Side-chain changes in a minibinder against a Nocardia huaxiensis phosphoglycerate mutase family protein

The target, a phosphoglycerate mutase family protein from Nocardia huaxiensis, has the sequence: MAVLVVRHGLSEANNRHNLGTPAFGAADARLMEFGRQQAALMGQTLRQEHGIDCAAIEVAVSGMARTRETALAAGLVTMTEYPALNEVDQTSDRQTVRRMIDERRLSATALAAAEAVLADPPRETIWITHGLLIAALCRLTGVPETDRFIPRFCEIRRLPLPGR

The starting binder, 80 residues long, has the sequence: MSKLKKKYLKKLKKLIKVLEEAIEAFEEAEKEIIKQFKKLGISVLNIDDPYKPGYGVAKGLTIVKTAKNELKEEIKKLES

Here is the predicted structure of the unmutated complex.
């Protein structure tokens, strides 16, 4: 069975005005208004294209506020937090970010976090998590990489889980 | 009432086709923005960033897709 992995909506943790401040990458950072709009569209997509009853289905979120807010804005109300789904290795260093994009580089920390998720995956079939973790999960499970190595905000990707 | 409902449904379906054409146009604009970012050495990470030139196109695309999906939900209600 495939899992739908979703990147949270645009948040203050992604706001470039917060570079070098505690707000950048902060666990309690809230969604921006556009992020809530992205999440609402993702919820419509789940209902219309995937046949999901968003009011009833259980979803996995990370321990970071922006994933819970994304779920709520999408109409996903029954959620369980999994710290294993937290963002890892978020950086504001421009050289590191440039190399990540140009070389499609993922850190050992990001890959290890994804390995830990795959070794003990959330039971839910929808996971709302973070861009670097999703990229790592896709690489480890063989999901083809497109021009957009890191998913867009609220992008849904289908992740094959090893199974019987 | 049935005749008016059928006419309304046809208009909603026509509007969906127009919105699909708009979505295609926005998607082409995004591809062009990404192409220009790559030429200029500008990061495409978080292209939906409110401080990048593509933000308005990203917002427009989100709004049009939302509008299309709202019409689809209305049609589903009327056909049930």
């Amino acid at each position: 069975m495939a899992v739908l992995v979703v990147r949270h909506g645009l948040s203050e943790a992604n706001n470039r005005h917060n570079l070098g401040t505690p707000a950048f990458g902060a666990a309690d950072a809230r969604l921006m208004e556009f992020g809530r709009q992205q999440a609402a569209l993702m919820g419509q997509t789940l209902r219309q294209e995937h046949g999901i009853d968003c009011a009833a289905i259980e979803v996995a979120v990370s321990g970071m506020a922006r994933t819970r807010e994304t779920a709520l804005a999408a109409g996903l109300v029954t959620m369980t937090e999994y710290p294993a789904l937290n963002e890892v290795d978020q950086t504001s260093d421009r050289q590191t970010v440039r190399r990540m994009i140009d070389e499609r580089r993922l850190s050992a920390t990001a890959l290890a976090a994804a390995e830990a998720v795959l070794a003990d995956p959330p039971r839910e079939t929808i996971w709302i998590t973070h861009g670097l973790l999703i990229a790592a999960l896709c690489r480890l499970t063989g999901v083809p990489e497109t021009d957009r190595f890191i998913p867009r905000f609220c992008e849904i990707r289908r992740l094959p889980l090893p199974g019987r | 009432m049935s005749k008016l409902k059928k006419k309304y449904l046809k208009k909603l379906k026509k509007l969906i086709k127009v919105l699909e054409e708009a979505i295609e146009a926005f998607e082409e604009a995004e591809k062009e923005i990404i192409k220009q970012f790559k030429k200029l050495g500008i990061s495409v990470l978080n292209i939906d960033d409110p401080y990048k030139p593509g933000y308005g196109v990203a917002k427009g695309l989100t709004i049009v897709k939302t509008a299309k999906n709202e019409l689809k939900e209305e049609i589903k209600k009327l056909e049930s």

The site includes a helical face of the target, where nonpolar Phe34 and Leu41 lie among Gln37, Gln38, Gln44, Arg47 and Gln48, and a neighbouring loop bearing Arg148, Ile150, Arg152 and Phe153. The binder's third helix runs along the helical face, while its second helix meets the loop. All structures and binding effects described here are computed, and none is measured. Each trial mutates the best design so far, called the parent sequence.

Trial 1. L45E replaces a second-helix leucine lying against target Ile101 and Ile150, and D49N a loop aspartate paired with target Arg16. Incorporating both is predicted to boost affinity, and they are carried forward. Binder Glu45 forms a salt bridge with target Arg104 and hydrogen bonds to the backbone of Phe149 and Ile150, while binder Asn49 rests on target Phe153. The new polar bonds may outweigh those lost, although neither mutation is tested alone.

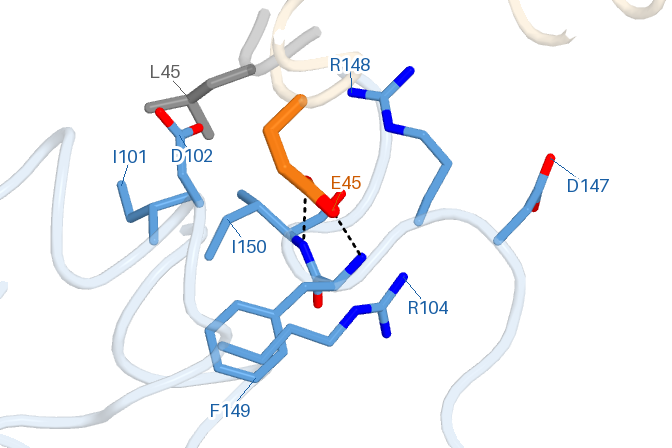
L45E, with the old side chain gray, the new one orange, and target residues including Ile101, Arg104, Phe149 and Ile150 blue. Dashes in these pictures mark polar contacts in a single prediction; the description keeps to bonds found in a majority of the models.

Trial 2. E45K reverses the charge facing target Arg104, and K59N replaces a third-helix lysine lying on target Phe34. N46S and A58I alter residues with only glancing contacts. Versus the parent sequence, the variant is predicted to bind far worse. It cannot be placed reliably on the target, so repulsion from Arg104 is only one possible cause.

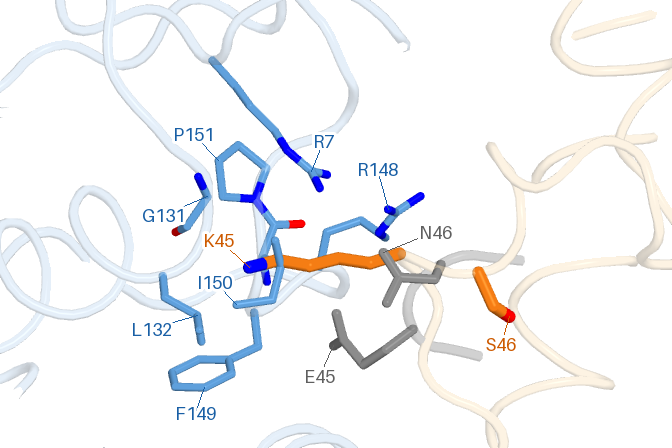
E45K and N46S, with the variant laid onto the earlier design's pose, near target Arg7, Arg148, Phe149 and Ile150.

Trial 3. N69R changes a third-helix asparagine that packs and hydrogen bonds with target Gln44 and Gln48. When it is tried, modelled binding drops. No dependable bound structure emerges, but arginine may be too long for a space that suits a compact amide.

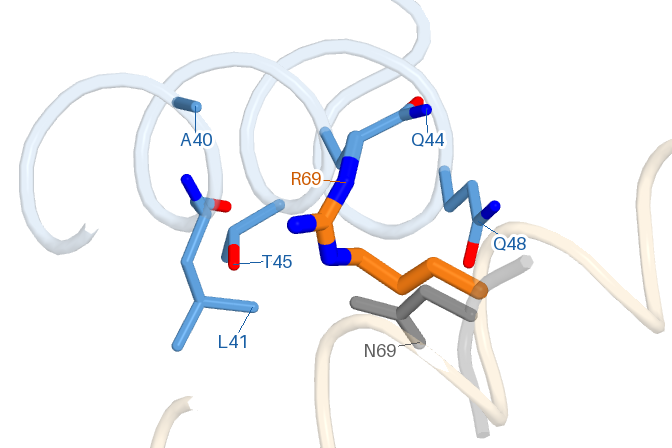
N69R beside target Leu41, Gln44, Thr45 and Gln48.

Trial 4. K59N, now alone, shortens the binder side chain that lies across target Phe34. It seems from the prediction that this variant binds far less strongly than the parent sequence. Its placement is uncertain, but asparagine probably lacks the nonpolar surface that lysine's methylene groups offer the ring. This mutation could suffice to explain trial 2.

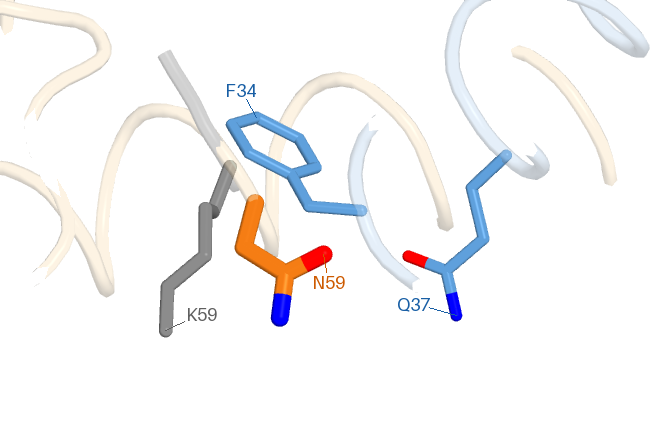
K59N beside target Phe34 and Gln37.

Trial 5. T66I alters a third-helix threonine that only grazes target Leu41 and Gln44. With isoleucine swapped in, the design ends up a far stronger predicted binder and becomes the parent sequence. Binder Ile66 nestles against target Gln37, Leu41 and Gln44, with a backbone hydrogen bond to the last. Isoleucine keeps threonine's branched shape but trades the hydroxyl for hydrocarbon, which probably covers Leu41 more fully.

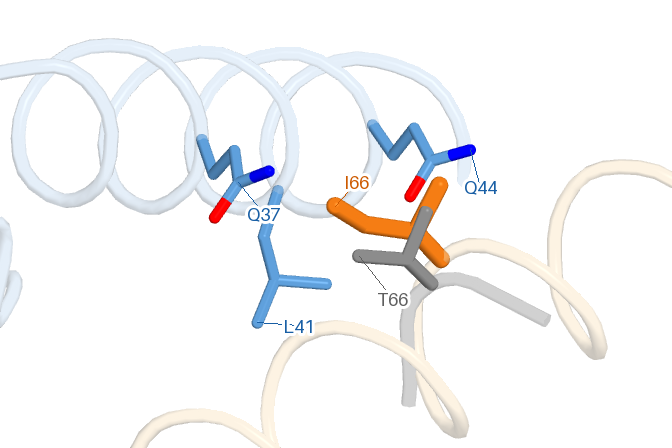
T66I among target Gln37, Leu41 and Gln44.

Trial 6. In the second helix, V44P changes a residue whose backbone bonds to target Arg148, and D48E lengthens an acid contacting target Arg152 and Phe153. In the third, E70S replaces a glutamate that brushes target Gln44, and E73D shortens one bound to target Arg47 and Gln48. Incorporating the set is expected to raise affinity, and all four are kept. Binder Glu48 adds a hydrogen bond to target Gln38 and binder Ser70 one to target Gln44. The binder's Asp73 keeps its partners, whereas its Pro44 loses the backbone bond. Glutamate's longer reach may help, but its share cannot be separated.

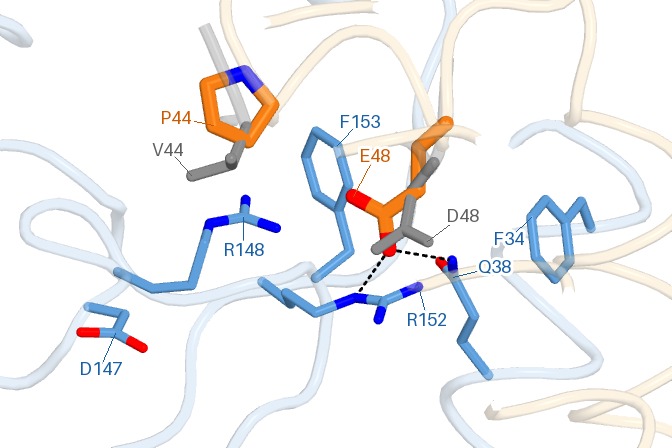
D48E and V44P near target Gln38, Arg148, Arg152 and Phe153.

Trial 7. I66K puts a charge in place of the isoleucine seated on target Gln37 and Leu41. Relative to the parent sequence, the variant is computed to bind worse. Binder Lys66 still reaches target Leu41 and Gln44 but leaves Gln37. A flexible, charged chain presumably fills this spot less well than a branched hydrocarbon.

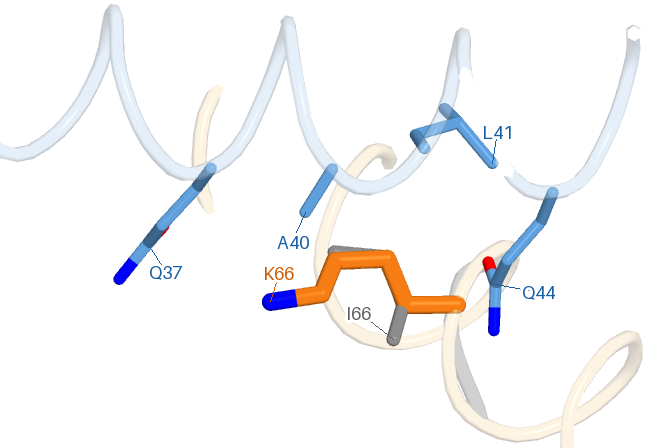
I66K among target Gln37, Ala40, Leu41 and Gln44.

Trial 8. E30P replaces a first-helix glutamate paired with target Arg152, and N69M the asparagine against target Gln44 and Gln48. I63R and K72L change residues that skim target Gln37 and Gln48, respectively. With these tried together, binding falls steeply in the model. Binder Arg63 pairs with target Glu33 and binder Met69 extends to target Thr45, but target Arg152 loses its salt bridges to binder positions 30 and 48. That loss, and a proline within a helix, are plausible causes.

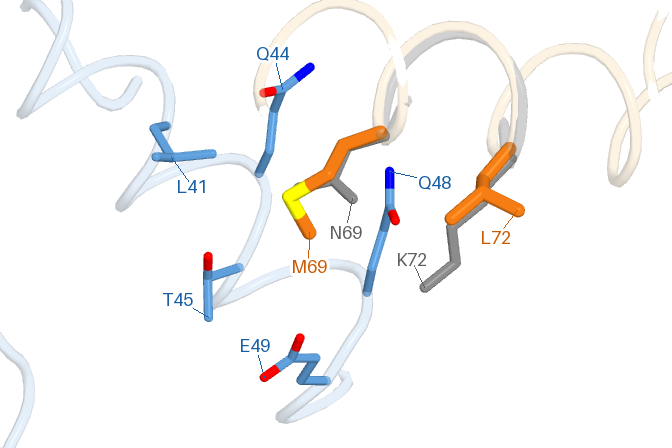
N69M and K72L near target Gln44, Thr45, Gln48 and Glu49.

Trial 9. K65L exchanges a third-helix lysine resting on target Leu41. The variant appears, by prediction, to bind about as strongly as the parent sequence, which is retained. Leucine touches the same residue, suggesting that lysine's hydrocarbon stem already supplies what this contact needs.

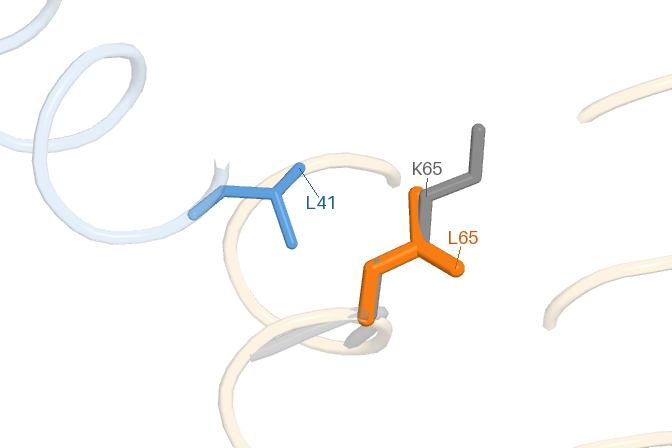
K65L beside target Leu41.

Trial 10. K14E reverses a first-helix charge that has no lasting contact with the target. With glutamate swapped in, predicted binding ends up much like that of the parent sequence, and the mutation is not kept. The new side chain also stays clear of the target, which probably explains the indifference.

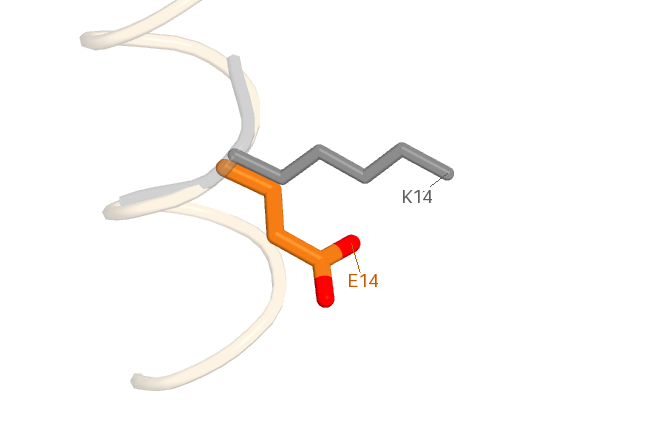
K14E, with no target residue close enough to be drawn.

Trial 11. I66K returns with N69T, changing the binder residues against target Gln37 and Leu41, and Gln44 and Gln48, respectively. Incorporating the pair is predicted to reduce affinity greatly. Both positions retain some packing but lose their backbone hydrogen bonds, and binder Ser70 no longer bonds to target Gln44. Since I66K alone costs less, threonine seems to add harm in this setting, perhaps by shifting how the helix sits.

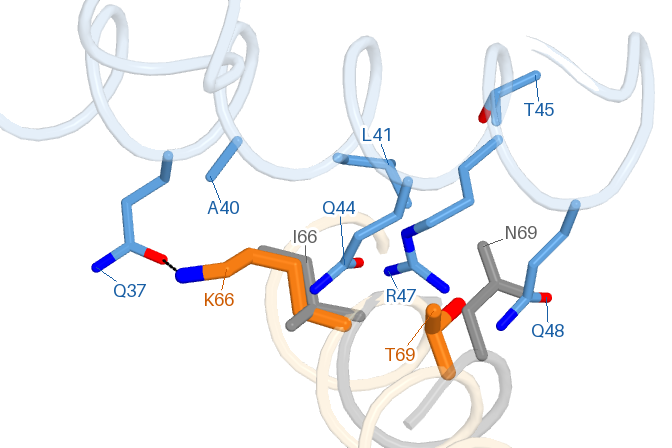
N69T and I66K along target Gln37, Leu41, Gln44 and Gln48.

Trial 12. Y55D substitutes a small acid for a third-helix tyrosine that leans on target Phe34. Versus the parent sequence, it is modelled to bind worse. Binder Asp55 makes no persistent contact, so lost aromatic packing is the likely cost.

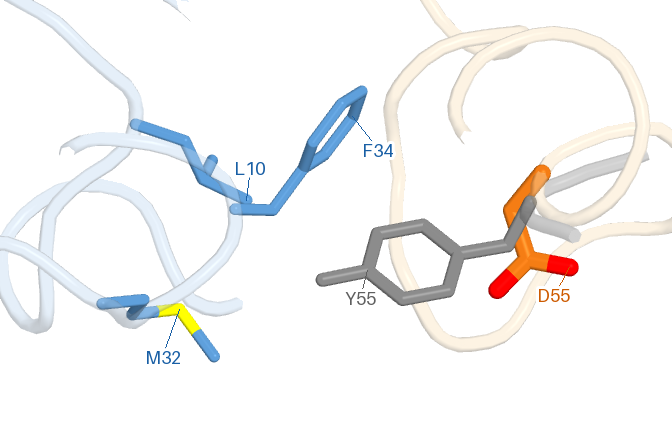
Y55D near target Leu10, Met32 and Phe34.

Trial 13. K59N, T62L and I66V alter third-helix residues that together cover target Phe34, Gln37 and Leu41, while D73E lengthens the acid bound to target Arg47 and Gln48. When the combination is tried, computed binding drops sharply. No trustworthy arrangement of the complex results. K59N is very damaging alone, so little can be inferred about its companions.

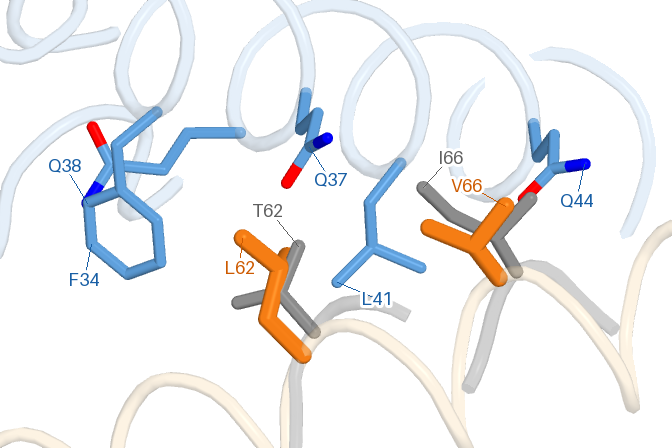
T62L and I66V along target Phe34, Gln37, Gln38, Leu41 and Gln44.

Trial 14. E45F and K65E replace binder residues touching target Ile101 and Leu41, respectively, and I42L and N46Q ones at the fringe of target Arg98 and Arg16. The model suggests that this variant binds much less strongly than the parent sequence. Binder Phe45 gains target Ile150, binder Glu65 stays on target Leu41, and binder Asn49 parts from target Arg16. These modest changes do not explain so large a loss.

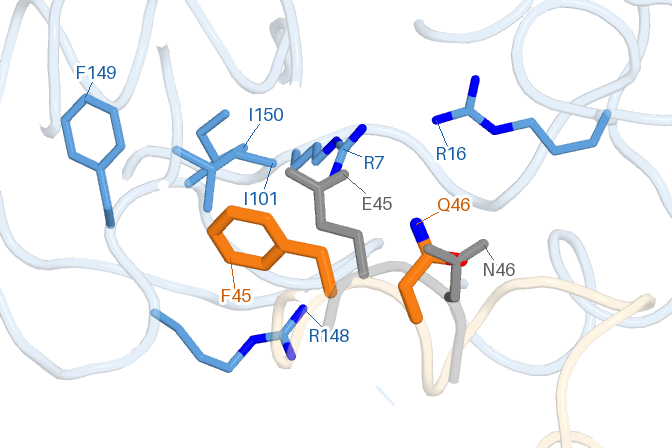
E45F and N46Q near target Arg16, Ile101, Phe149 and Ile150.

Trial 15. E48I replaces the glutamate engaging target Gln38, Arg152 and Phe153, and Y55S the tyrosine on target Phe34. Swapping in both leaves a much weaker predicted binder. Binder Ile48 meets target Leu10, Phe34 and Phe153 but cannot form glutamate's hydrogen bond or salt bridge, and binder Ser55 has no stable partner. The added nonpolar contact apparently fails to repay the combined losses.

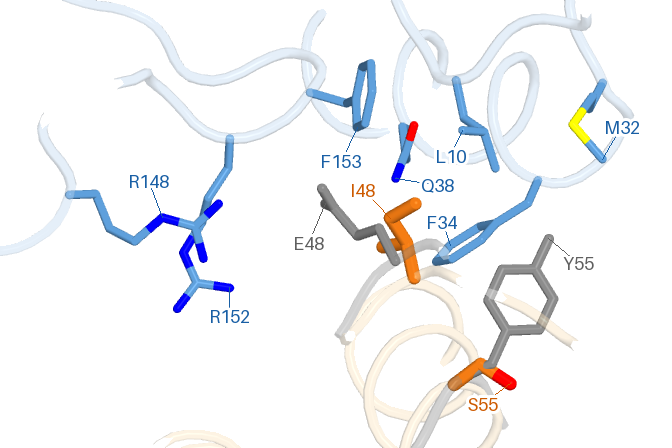
E48I and Y55S near target Leu10, Phe34, Gln38, Arg152 and Phe153.

Trial 16. K59Y changes the lysine on target Phe34, and I63L an isoleucine that scarcely reaches target Gln37. K13R and E74K alter positions without regular target contact. Compared with the parent sequence, the variant is predicted to bind better, and all four are carried forward. Binder Tyr59 spans target Phe34 and Gln37, binder Leu63 settles on the same glutamine, and binder Glu48 gains a hydrogen bond to the backbone of target Phe153. Tyrosine's ring plausibly offers the broad surface that asparagine lacks, though no mutation is isolated here.

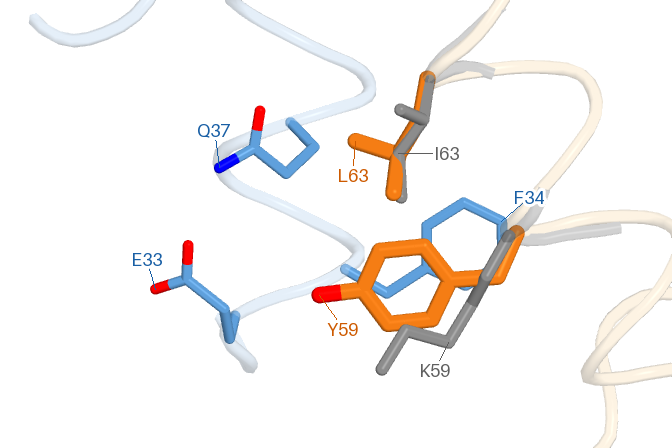
K59Y and I63L beside target Glu33, Phe34 and Gln37.

Trial 17. T62I changes the threonine set among target Phe34, Gln37 and Leu41, and N69D puts a charge against target Gln44 and Gln48. E45D and I47F alter second-helix residues in marginal contact around target Arg148. Incorporating them is expected to reduce affinity severely, so the parent sequence stands. The bound geometry is too uncertain to show why, although crowding at position 62 or a partly buried charge at 69 could contribute.

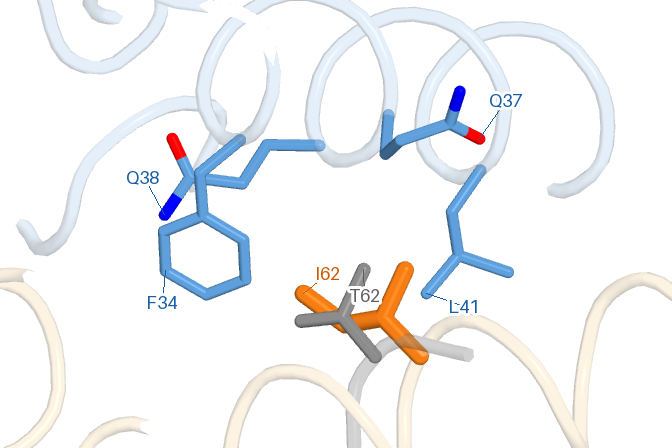
T62I among target Phe34, Gln37, Gln38 and Leu41.

The best design overall is that of trial 16, which also carries the mutations of trials 1, 5 and 6. It has a confidently modelled interface and is predicted to bind far better than the starting binder. Its sequence is: MSKLKKKYLKKLRKLIKVLEEAIEAFEEAEKEIIKQFKKLGISPENIENPYKPGYGVAYGLTLVKIAKNSLKDKIKKLES

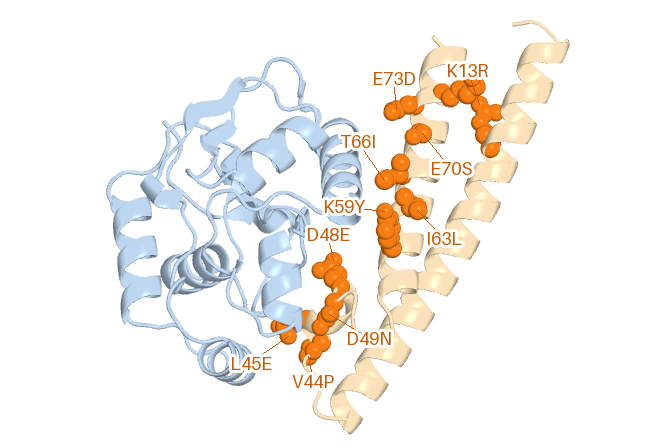
The whole final complex, with the target pale blue, the binder pale orange, and side chains that differ from the start as orange spheres.

Against this target, the predictions favor a third helix that covers target Phe34, Gln37 and Leu41 with nonpolar surface. The clearest gain comes from isoleucine at binder position 66, accompanied in the final design by tyrosines at 55 and 59, small residues at 58 and 62, and leucine at 63. Position 65 accepts lysine or leucine. Farther along, the favored side chains are compact and polar, with binder Asn69, Ser70 and Asp73 meeting target Gln44, Arg47 and Gln48.

Outside that helix, the predictions favor acids at binder positions 30 and 48 to pair with target Arg152, with glutamate at 48 also reaching target Gln38 and Phe153, although this evidence comes from combined mutations. In the binder's loop, Asn49 touches target Asn18, and the untested Tyr51 meets target Asn15, Asn18 and Leu19. The predictions disfavor short polar side chains at binder positions 55 and 59, lysine at 66 and arginine at 69, and, less certainly, other replacements of binder Asn69 or loss of the acids facing target Arg152.